The target is a TonB C-terminal domain-containing protein from Sphaerotilaceae.

Target sequence: MFERNKGAIYALYNRALREDPSLQGKVVLELKIAPAGDVVGVRIVSSELHASELEGKLLARVRQFDFGAKDVEQMVVSWPVDFLPS

Starting minibinder sequence: ELRLTLESPPEEFRRFRPEAFAPAARIRERGGSEEEYREALVEAALRVLVLQMSFLRRQLDEFWARQQQ

The two are predicted to dock like this:
Amino acid sequence: MFERNKGAIYALYNRALREDPSLQGKVVLELKIAPAGDVVGVRIVSSELHASELEGKLLARVRQFDFGAKDVEQMVVSWPVDFLPS
Amino acid sequence: ELRLTLESPPEEFRRFRPEAFAPAARIRERGGSEEEYREALVEAALRVLVLQMSFLRRQLDEFWARQQQ
């Protein structure tokens, strides 16, 4: 539990966001979720990030999520993901 | 197919956590490259995504619970 420099870390984070606005904004994803709960498709519908590396990693991470089995047909979900500035 | 449009999660789920930024801060302290620093910032953003995905799962569970009534 090392919390002594939280203020300094937060200040560094805020400075990084001012210098690179692509680390903040809204991304709207479209997910296809199979009845088993696994993600079988994901794409970016719109993005304010304009950072291809981050966007690619977002897609890869979303594909790994498990929503749990439901007694429904495949779902197509429009999901806004926000990255707030401090 | 079933189509849903969800709302953005509450602010507490969208906020960067200071702990996720700690690796980037250490890179700055030791004079690491800009490339190393940017990669650490991207990883911090991915941790925020994971938090928001947990909220999304909860919204879908609640939706399906209502459908079972």
């Amino acid at each position: 539990m090392f919390e002594r420099n939280k203020g300094a870390i937060y200040a560094l984070y805020n400075r990084a966001l001012r210098e690179d606005p692509s680390l903040q904004g809204k991304v709207v994803l479209e997910l296809k979720i199979a009845p088993a709960g696994d993600v079988v498709g994901v794409r970016i519908v719109s993005s304010e990030l304009h950072a291809s590396e981050l966007e690619g990693k977002l897609l890869a991470r979303v594909r790994q999520f498990d929503f749990g089995a439901k007694d429904v047909e495949q779902m197509v979900v429009s999901w806004p993901v926000d990255f707030l500035p401090s | 197919e079933l189509r849903l449009t969800l709302e953005s999660p509450p602010e507490e789920f969208r906020r960067f956590r200071p702990e996720a930024f700690a690796p980037a801060a250490r890179i700055r302290e030791r004079g690491g490259s800009e490339e190393e620093y940017r990669e650490a910032l991207v990883e911090a953003a991915l941790r925020v995504l994971v938090l928001q995905m947990s909220f999304l799962r909860r919204q879908l569970d609640e939706f399906w619970a209502r459908q079972q009534q």

All structures and outcomes here are computational predictions, evaluated at the binding interface, rather than measurements.

## Mutant 1: Val42→Ile

Val42, in the binder's second helix, rests against target Lys57. With isoleucine there, the design ranks better and becomes the parent sequence. Ile42 contacts target Glu53 instead, and binder Leu2 picks up target Val72. The extra methyl group may help the helix meet the target surface while keeping a branched, nonpolar side chain.

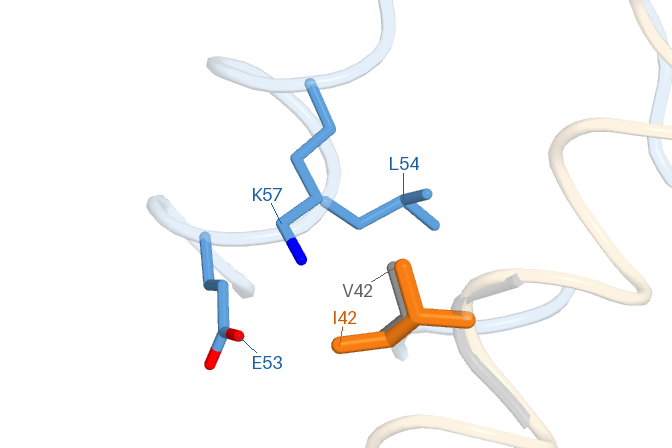
Val42→Ile, with the old side chain in gray, the new one in orange, and target Glu53, Leu54 and Lys57 in blue. These views use one predicted model apiece and draw its polar contacts as dashes; some don't hold up in repeat predictions, and the text doesn't count them.

## Mutant 2: Trp64→Arg

Late in the second helix, binder Trp64 lies against the target loop residues Lys70, Asp71 and Val72. The substitution is predicted to be neutral, and the parent stays. Arg64 hydrogen-bonds to the backbone of target Phe67 and Gly68 and touches Lys70, Val72 and Met75. Losing the indole ring and the salt bridge from binder Asp61 to target Lys70 may offset those bonds.

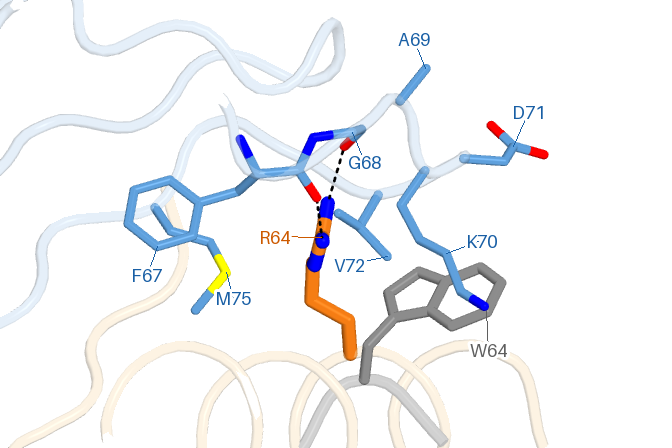
Trp64→Arg beside target Phe67, Gly68, Lys70, Val72 and Met75.

## Mutant 3: Arg15→Ile

Arg15, in the binder's first helix, touches Leu84 and Ser86 at the target's C-terminus. The mutant ranks about level with the parent and is set aside. Ile15 keeps only the Leu84 contact, suggesting that arginine's charge and reach add little here.

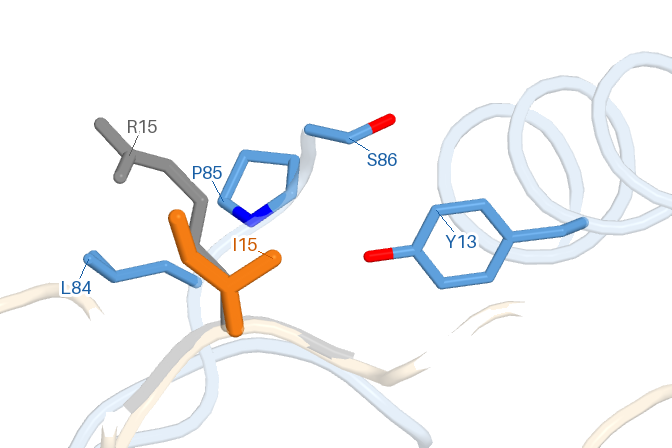
Arg15→Ile near target Leu84, Pro85 and Ser86.

## Mutant 4: Ile42→Val/Arg57→Lys/Leu60→Asn

All three positions are in the binder's second helix. Ile42 touches target Glu53, Arg57 lies against target Phe65 and Phe67 and hydrogen-bonds to the Asp66 backbone, and Leu60 contacts target Phe67 and Met75. The mutant ranks far worse and is dropped.

The prediction cannot place this binder reliably, so there are no new contacts to interpret. Asn60 is a plausible cause, since it puts a polar amide against nonpolar side chains. However, Lys57 also gives up the guanidinium group and Val42 undoes the earlier gain, so the effects cannot be separated.

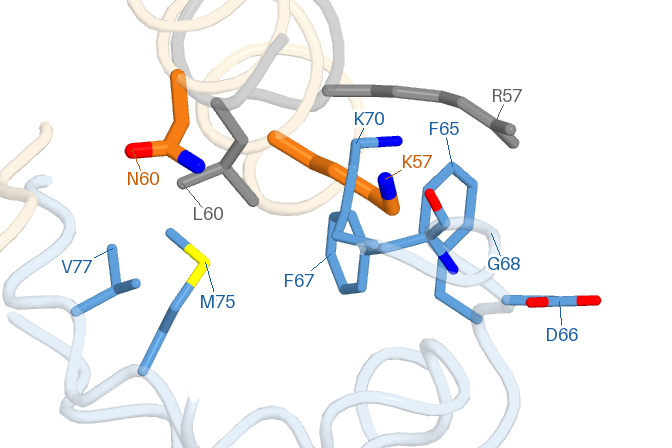
Arg57→Lys/Leu60→Asn, with the mutant overlaid on the parent's pose, near target Phe65, Asp66, Phe67 and Met75.

## Mutant 5: Leu56→Tyr

Binder Leu56, in the second helix, sits against the rings of target Phe67 and Trp79. Tyrosine leaves the ranking essentially unchanged and is not kept. Tyr56 retains only Trp79, while small contacts appear and disappear elsewhere. The site seems to accommodate a larger ring without profiting from it.

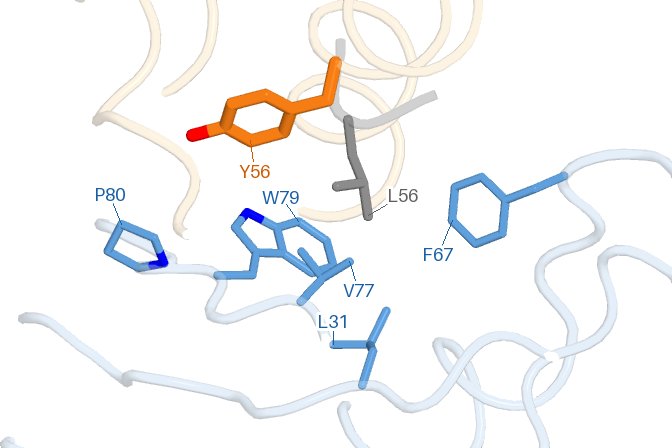
Leu56→Tyr with target Leu31, Phe67, Val77 and Trp79.

## Mutant 6: Leu2→Val

Leu2, just before the binder's strand, touches target Val72, Glu73 and Met75 and forms backbone hydrogen bonds with Gln74 and Val76. The predicted effect is neutral, so leucine stays. Val2 preserves both backbone pairings and the Met75 contact, which probably matter more than side-chain length.

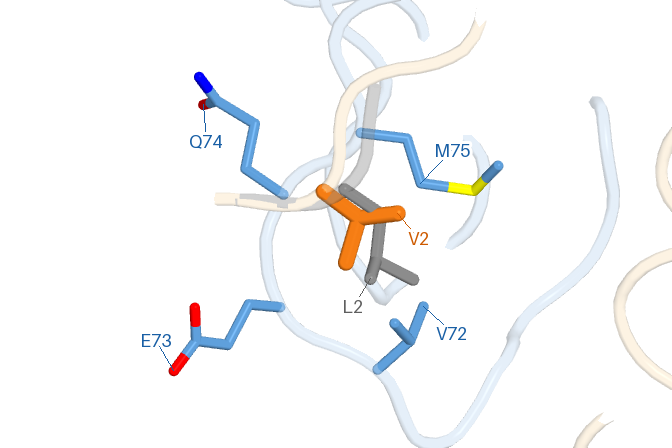
Leu2→Val alongside target Val72, Glu73, Gln74 and Met75.

## Mutant 7: Arg57→His

In the parent, binder Arg57 contacts target Phe65 and Phe67 and bonds to the Asp66 backbone. The modelled interface neither improves nor deteriorates, and the parent is retained. His57 rests against target Phe67 and hydrogen-bonds to its backbone. An imidazole can apparently supply a similar mix of flat surface and polar bonding.

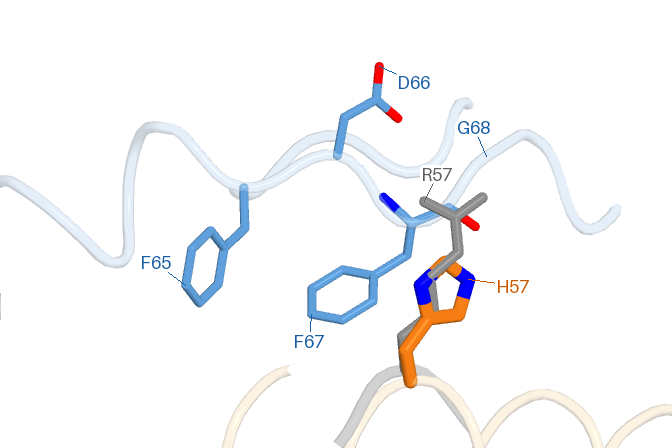
Arg57→His next to target Phe65, Asp66 and Phe67.

## Mutant 8: Ala45→Lys

Ala45, a small residue in the binder's second helix, touches target Leu54 and Phe83. This mutant ranks better and takes over as the parent sequence.

The binder shifts on the target. Lys45 runs along target Leu17 and hydrogen-bonds to Ser86, and the second helix now lies against the target helix carrying Tyr10, Tyr13 and Asn14. Binder Leu4 gains contacts with target Met75 and Val77, while binder Arg14 leaves target Asp82. Lysine may be too long for the space alanine occupied, so the benefit could come from the whole rearrangement as much as from the new bond.

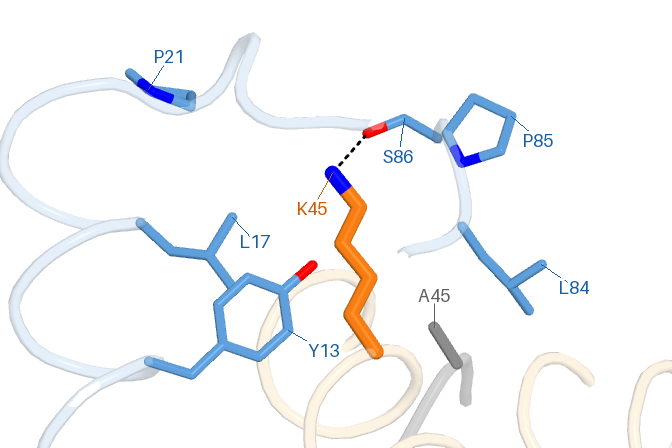
Ala45→Lys, with the old binder overlaid on the new pose, near target Tyr13, Leu17, Leu84 and Ser86.

## Mutant 9: Gln68→Glu

Gln68, in the binder's tail, hydrogen-bonds to the backbone of target Lys70. The substitution is predicted to be neutral and is not carried forward. Glu68 only grazes target Lys70 and Asp71. Losing the bond costs little, perhaps because it lies at the exposed rim of the interface.

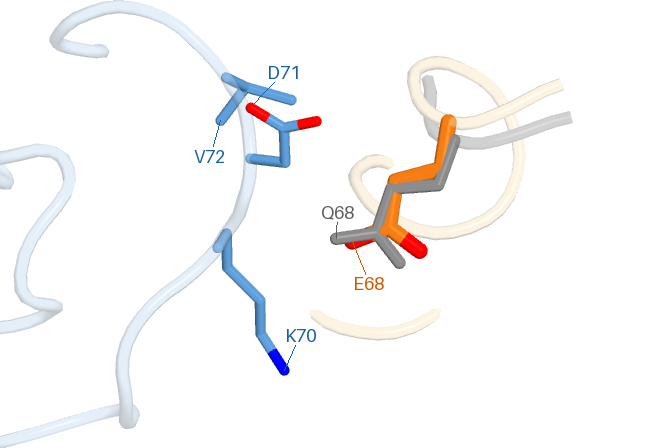
Gln68→Glu near target Lys70, Asp71 and Val72.

## Mutant 10: Leu46→Met/Phe63→Met

In the binder's second helix, Leu46 sits against target Tyr10, Tyr13 and Asn14, and Phe63 touches target Met75. The modelled interface deteriorates, and the parent stands. Both methionines keep the same partners, while binder Leu49 loses target Phe83 and binder Met53 gains target Phe2. Flexible methionines may fit less snugly than the residues they replace, but neither substitution is tested alone.

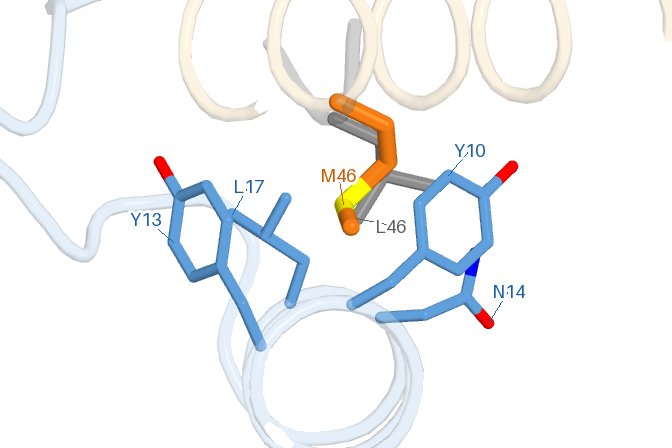
Leu46→Met against target Tyr10, Tyr13, Asn14 and Leu17.

## Mutant 11: Glu1→Asp

The binder's first residue, Glu1, makes only glancing contact with target Glu73, Gln74 and Val76. Shortening it makes no appreciable difference to the ranking, and glutamate stays. Asp1 hydrogen-bonds to target Gln74 and, through the backbone, to Glu73. Bonds at a probably mobile chain end seem to count for little.

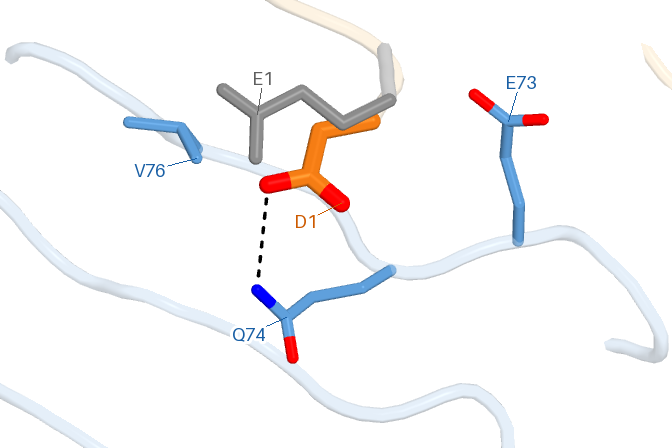
Glu1→Asp beside target Glu73, Gln74 and Val76.

## Mutant 12: Gln68→Met

This substitution replaces the binder amide that bonds to the target Lys70 backbone with a nonpolar side chain. The mutant ranks alongside the parent, which is kept. Met68 merely brushes target Lys70 and Val72, and binder Trp64 loses Val72. As with glutamate, the position appears to be of little consequence.

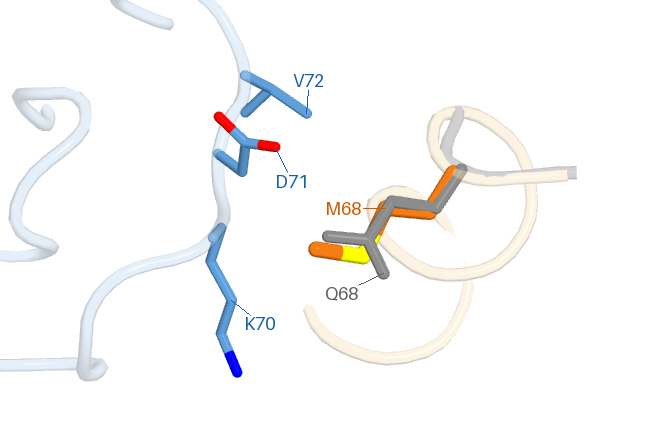
Gln68→Met near target Lys70, Asp71 and Val72.

## Mutant 13: Ser54→Asp/Leu60→Val/Trp64→Arg

Along the binder's second helix, Ser54 hydrogen-bonds to target Lys6, Leu60 contacts target Ile33, Phe67, Met75 and Val77, and Trp64 touches target Ile33, Phe67, Lys70, Val72 and Met75. Together the substitutions are predicted to be beneficial, and all three enter the parent sequence.

Asp54 forms a salt bridge with target Lys6, although it also lies near the like-charged Glu3. Val60 keeps leucine's partners except Met75. Arg64 hydrogen-bonds to the backbone of target Pro35, Phe67 and Gly68, and binder Leu56 gains target Phe67 and Val77. Added polar bonds around a preserved hydrophobic patch could explain the gain. Arg64 alone was neutral in the earlier pose, and no single substitution can be credited here.

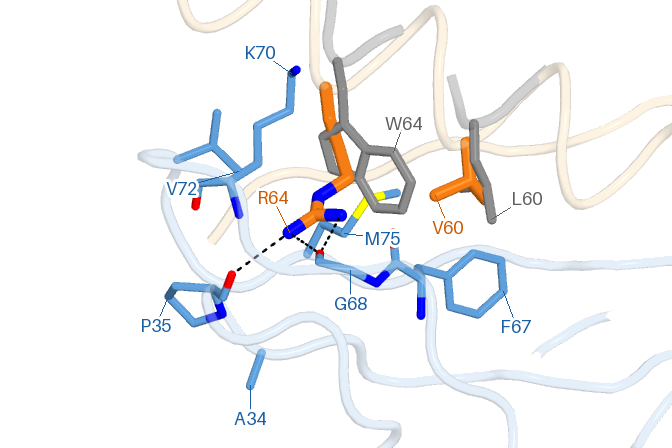
Leu60→Val/Trp64→Arg with target Pro35, Phe67, Gly68, Lys70, Val72 and Met75.

## Mutant 14: Glu1→Gln/Arg3→Pro

Binder Glu1 skims target Glu73 and Val76, while Arg3, in the binder's strand, touches target Val76 and forms a salt bridge with Glu30. The pair is predicted to be neutral and is left behind. Gln1 hydrogen-bonds to target Gln74, whereas Pro3 loses the salt bridge and hardly reaches Val76. The changes may cancel, or both side chains may be minor contributors.

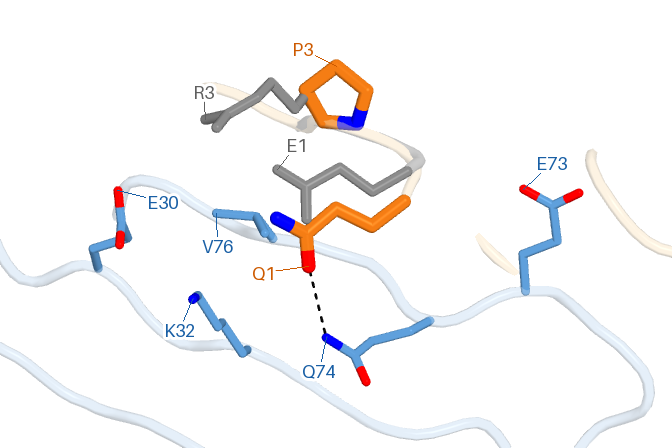
Glu1→Gln/Arg3→Pro near target Glu30, Glu73, Gln74 and Val76.

## Mutant 15: Phe13→Met/Gln67→Asn

Phe13, in the binder's first helix, has no consistent target contact, and Gln67, at the end of the second, touches target Val72. The modelled interface improves, making this the new parent sequence.

Met13 reaches target Asp82 and Leu84, while Asn67 makes only faint contact with target Asp71 and Val72. Binder Gln69 gains a backbone hydrogen bond with target Asp71, and binder Leu6 meets target Trp79. Methionine may settle against the target more readily than a rigid ring, or the tail may be better positioned; the pair does not distinguish these explanations.

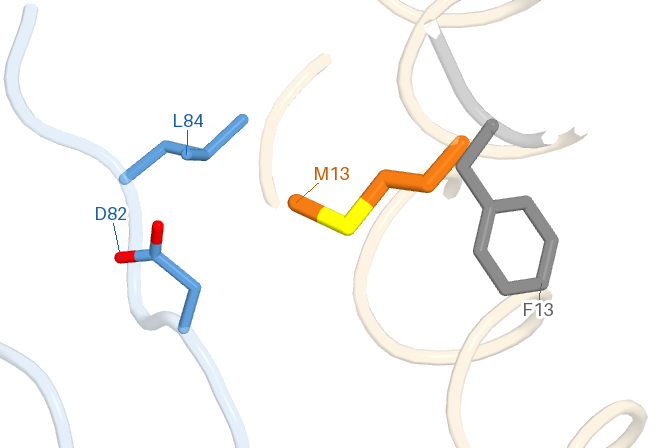
Phe13→Met beside target Asp82 and Leu84.

## Mutant 16: Val50→Leu

Binder Val50, midway along the second helix, contacts target Lys6 and Tyr10. Leucine ranks about the same and is not adopted. It touches the same two residues, so the added bulk appears to find no further surface to cover.

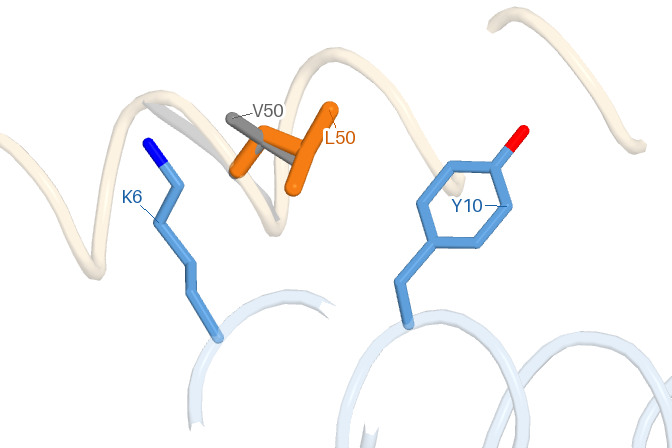
Val50→Leu against target Lys6 and Tyr10.

## Mutant 17: Phe63→Leu

Binder Phe63 rests against target Met75. The substitution is predicted to be neutral, leaving the parent in place. Leu63 keeps that contact; elsewhere, backbone bonds form near the binder's N-terminus, while binder Leu56 and Val60 lose target Val77. An aromatic ring seems unnecessary here, which hints, without proving it, that Leu46→Met caused the decline in mutant 10.

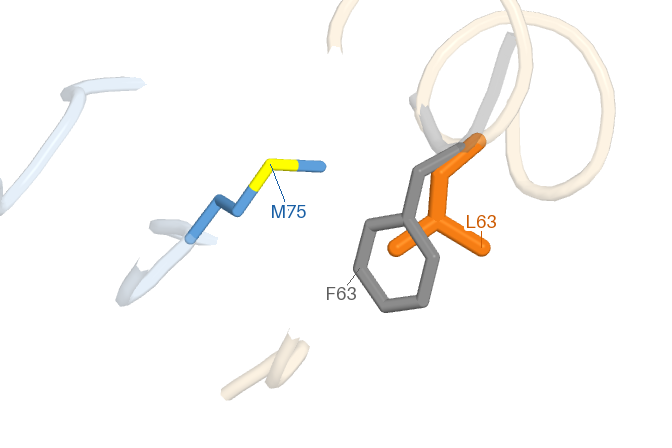
Phe63→Leu next to target Met75.

## Final design

The best design is mutant 15, which ranks far better than the start and has a confidently predicted interface. It carries Phe13→Met/Val42→Ile/Ala45→Lys/Ser54→Asp/Leu60→Val/Trp64→Arg/Gln67→Asn.

Final sequence: ELRLTLESPPEEMRRFRPEAFAPAARIRERGGSEEEYREALIEAKLRVLVLQMDFLRRQVDEFRARNQQ

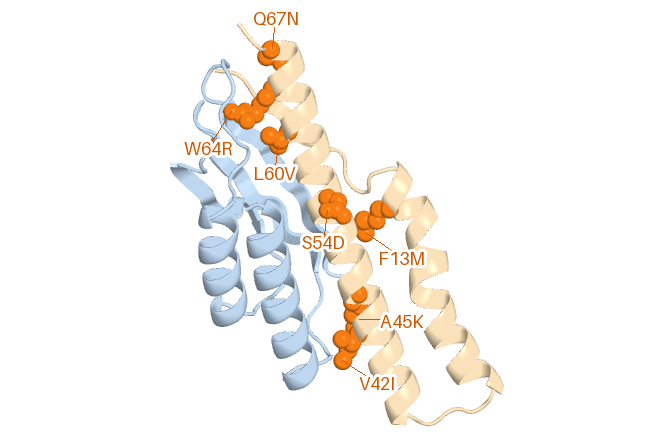
The final complex, with the target in pale blue, the binder in pale orange and the side chains that differ from the start as orange spheres.

## What the predictions favor

The predictions favor a binder that combines strand pairing with a long, largely nonpolar helical face. Binder Leu2, Leu4 and Leu6 bond to the backbone of target Val76 and Ser78, while their side chains cover Met75, Val77 and Trp79. On the helix, binder Ile42, Leu46, Leu49 and Val50 meet target Tyr10, Tyr13, Leu17 and their neighbours. Binder Met53, Leu56 and Val60 continue that face toward target Ile33, Phe67, Val77 and Trp79. Hydrophobic side chains of moderate size suit these sites, and extra bulk at 50 or 56 brings no predicted gain.

Around this face, the favored polar residues have specific partners: binder Lys45 with target Ser86, binder Asp54 with target Lys6, and binder Arg64 with the target backbone at Pro35, Phe67 and Gly68. Binder Met13 adds contact with target Leu84. Of these four, only Lys45 shows a benefit on its own, and it comes with a shift in pose.

Binder positions 1 and 68 accept varied side chains and offer little to gain. The changes to avoid are the combination containing Lys57 and Asn60, where a polar group in the hydrophobic patch is the suspected problem, and the paired methionines at 46 and 63.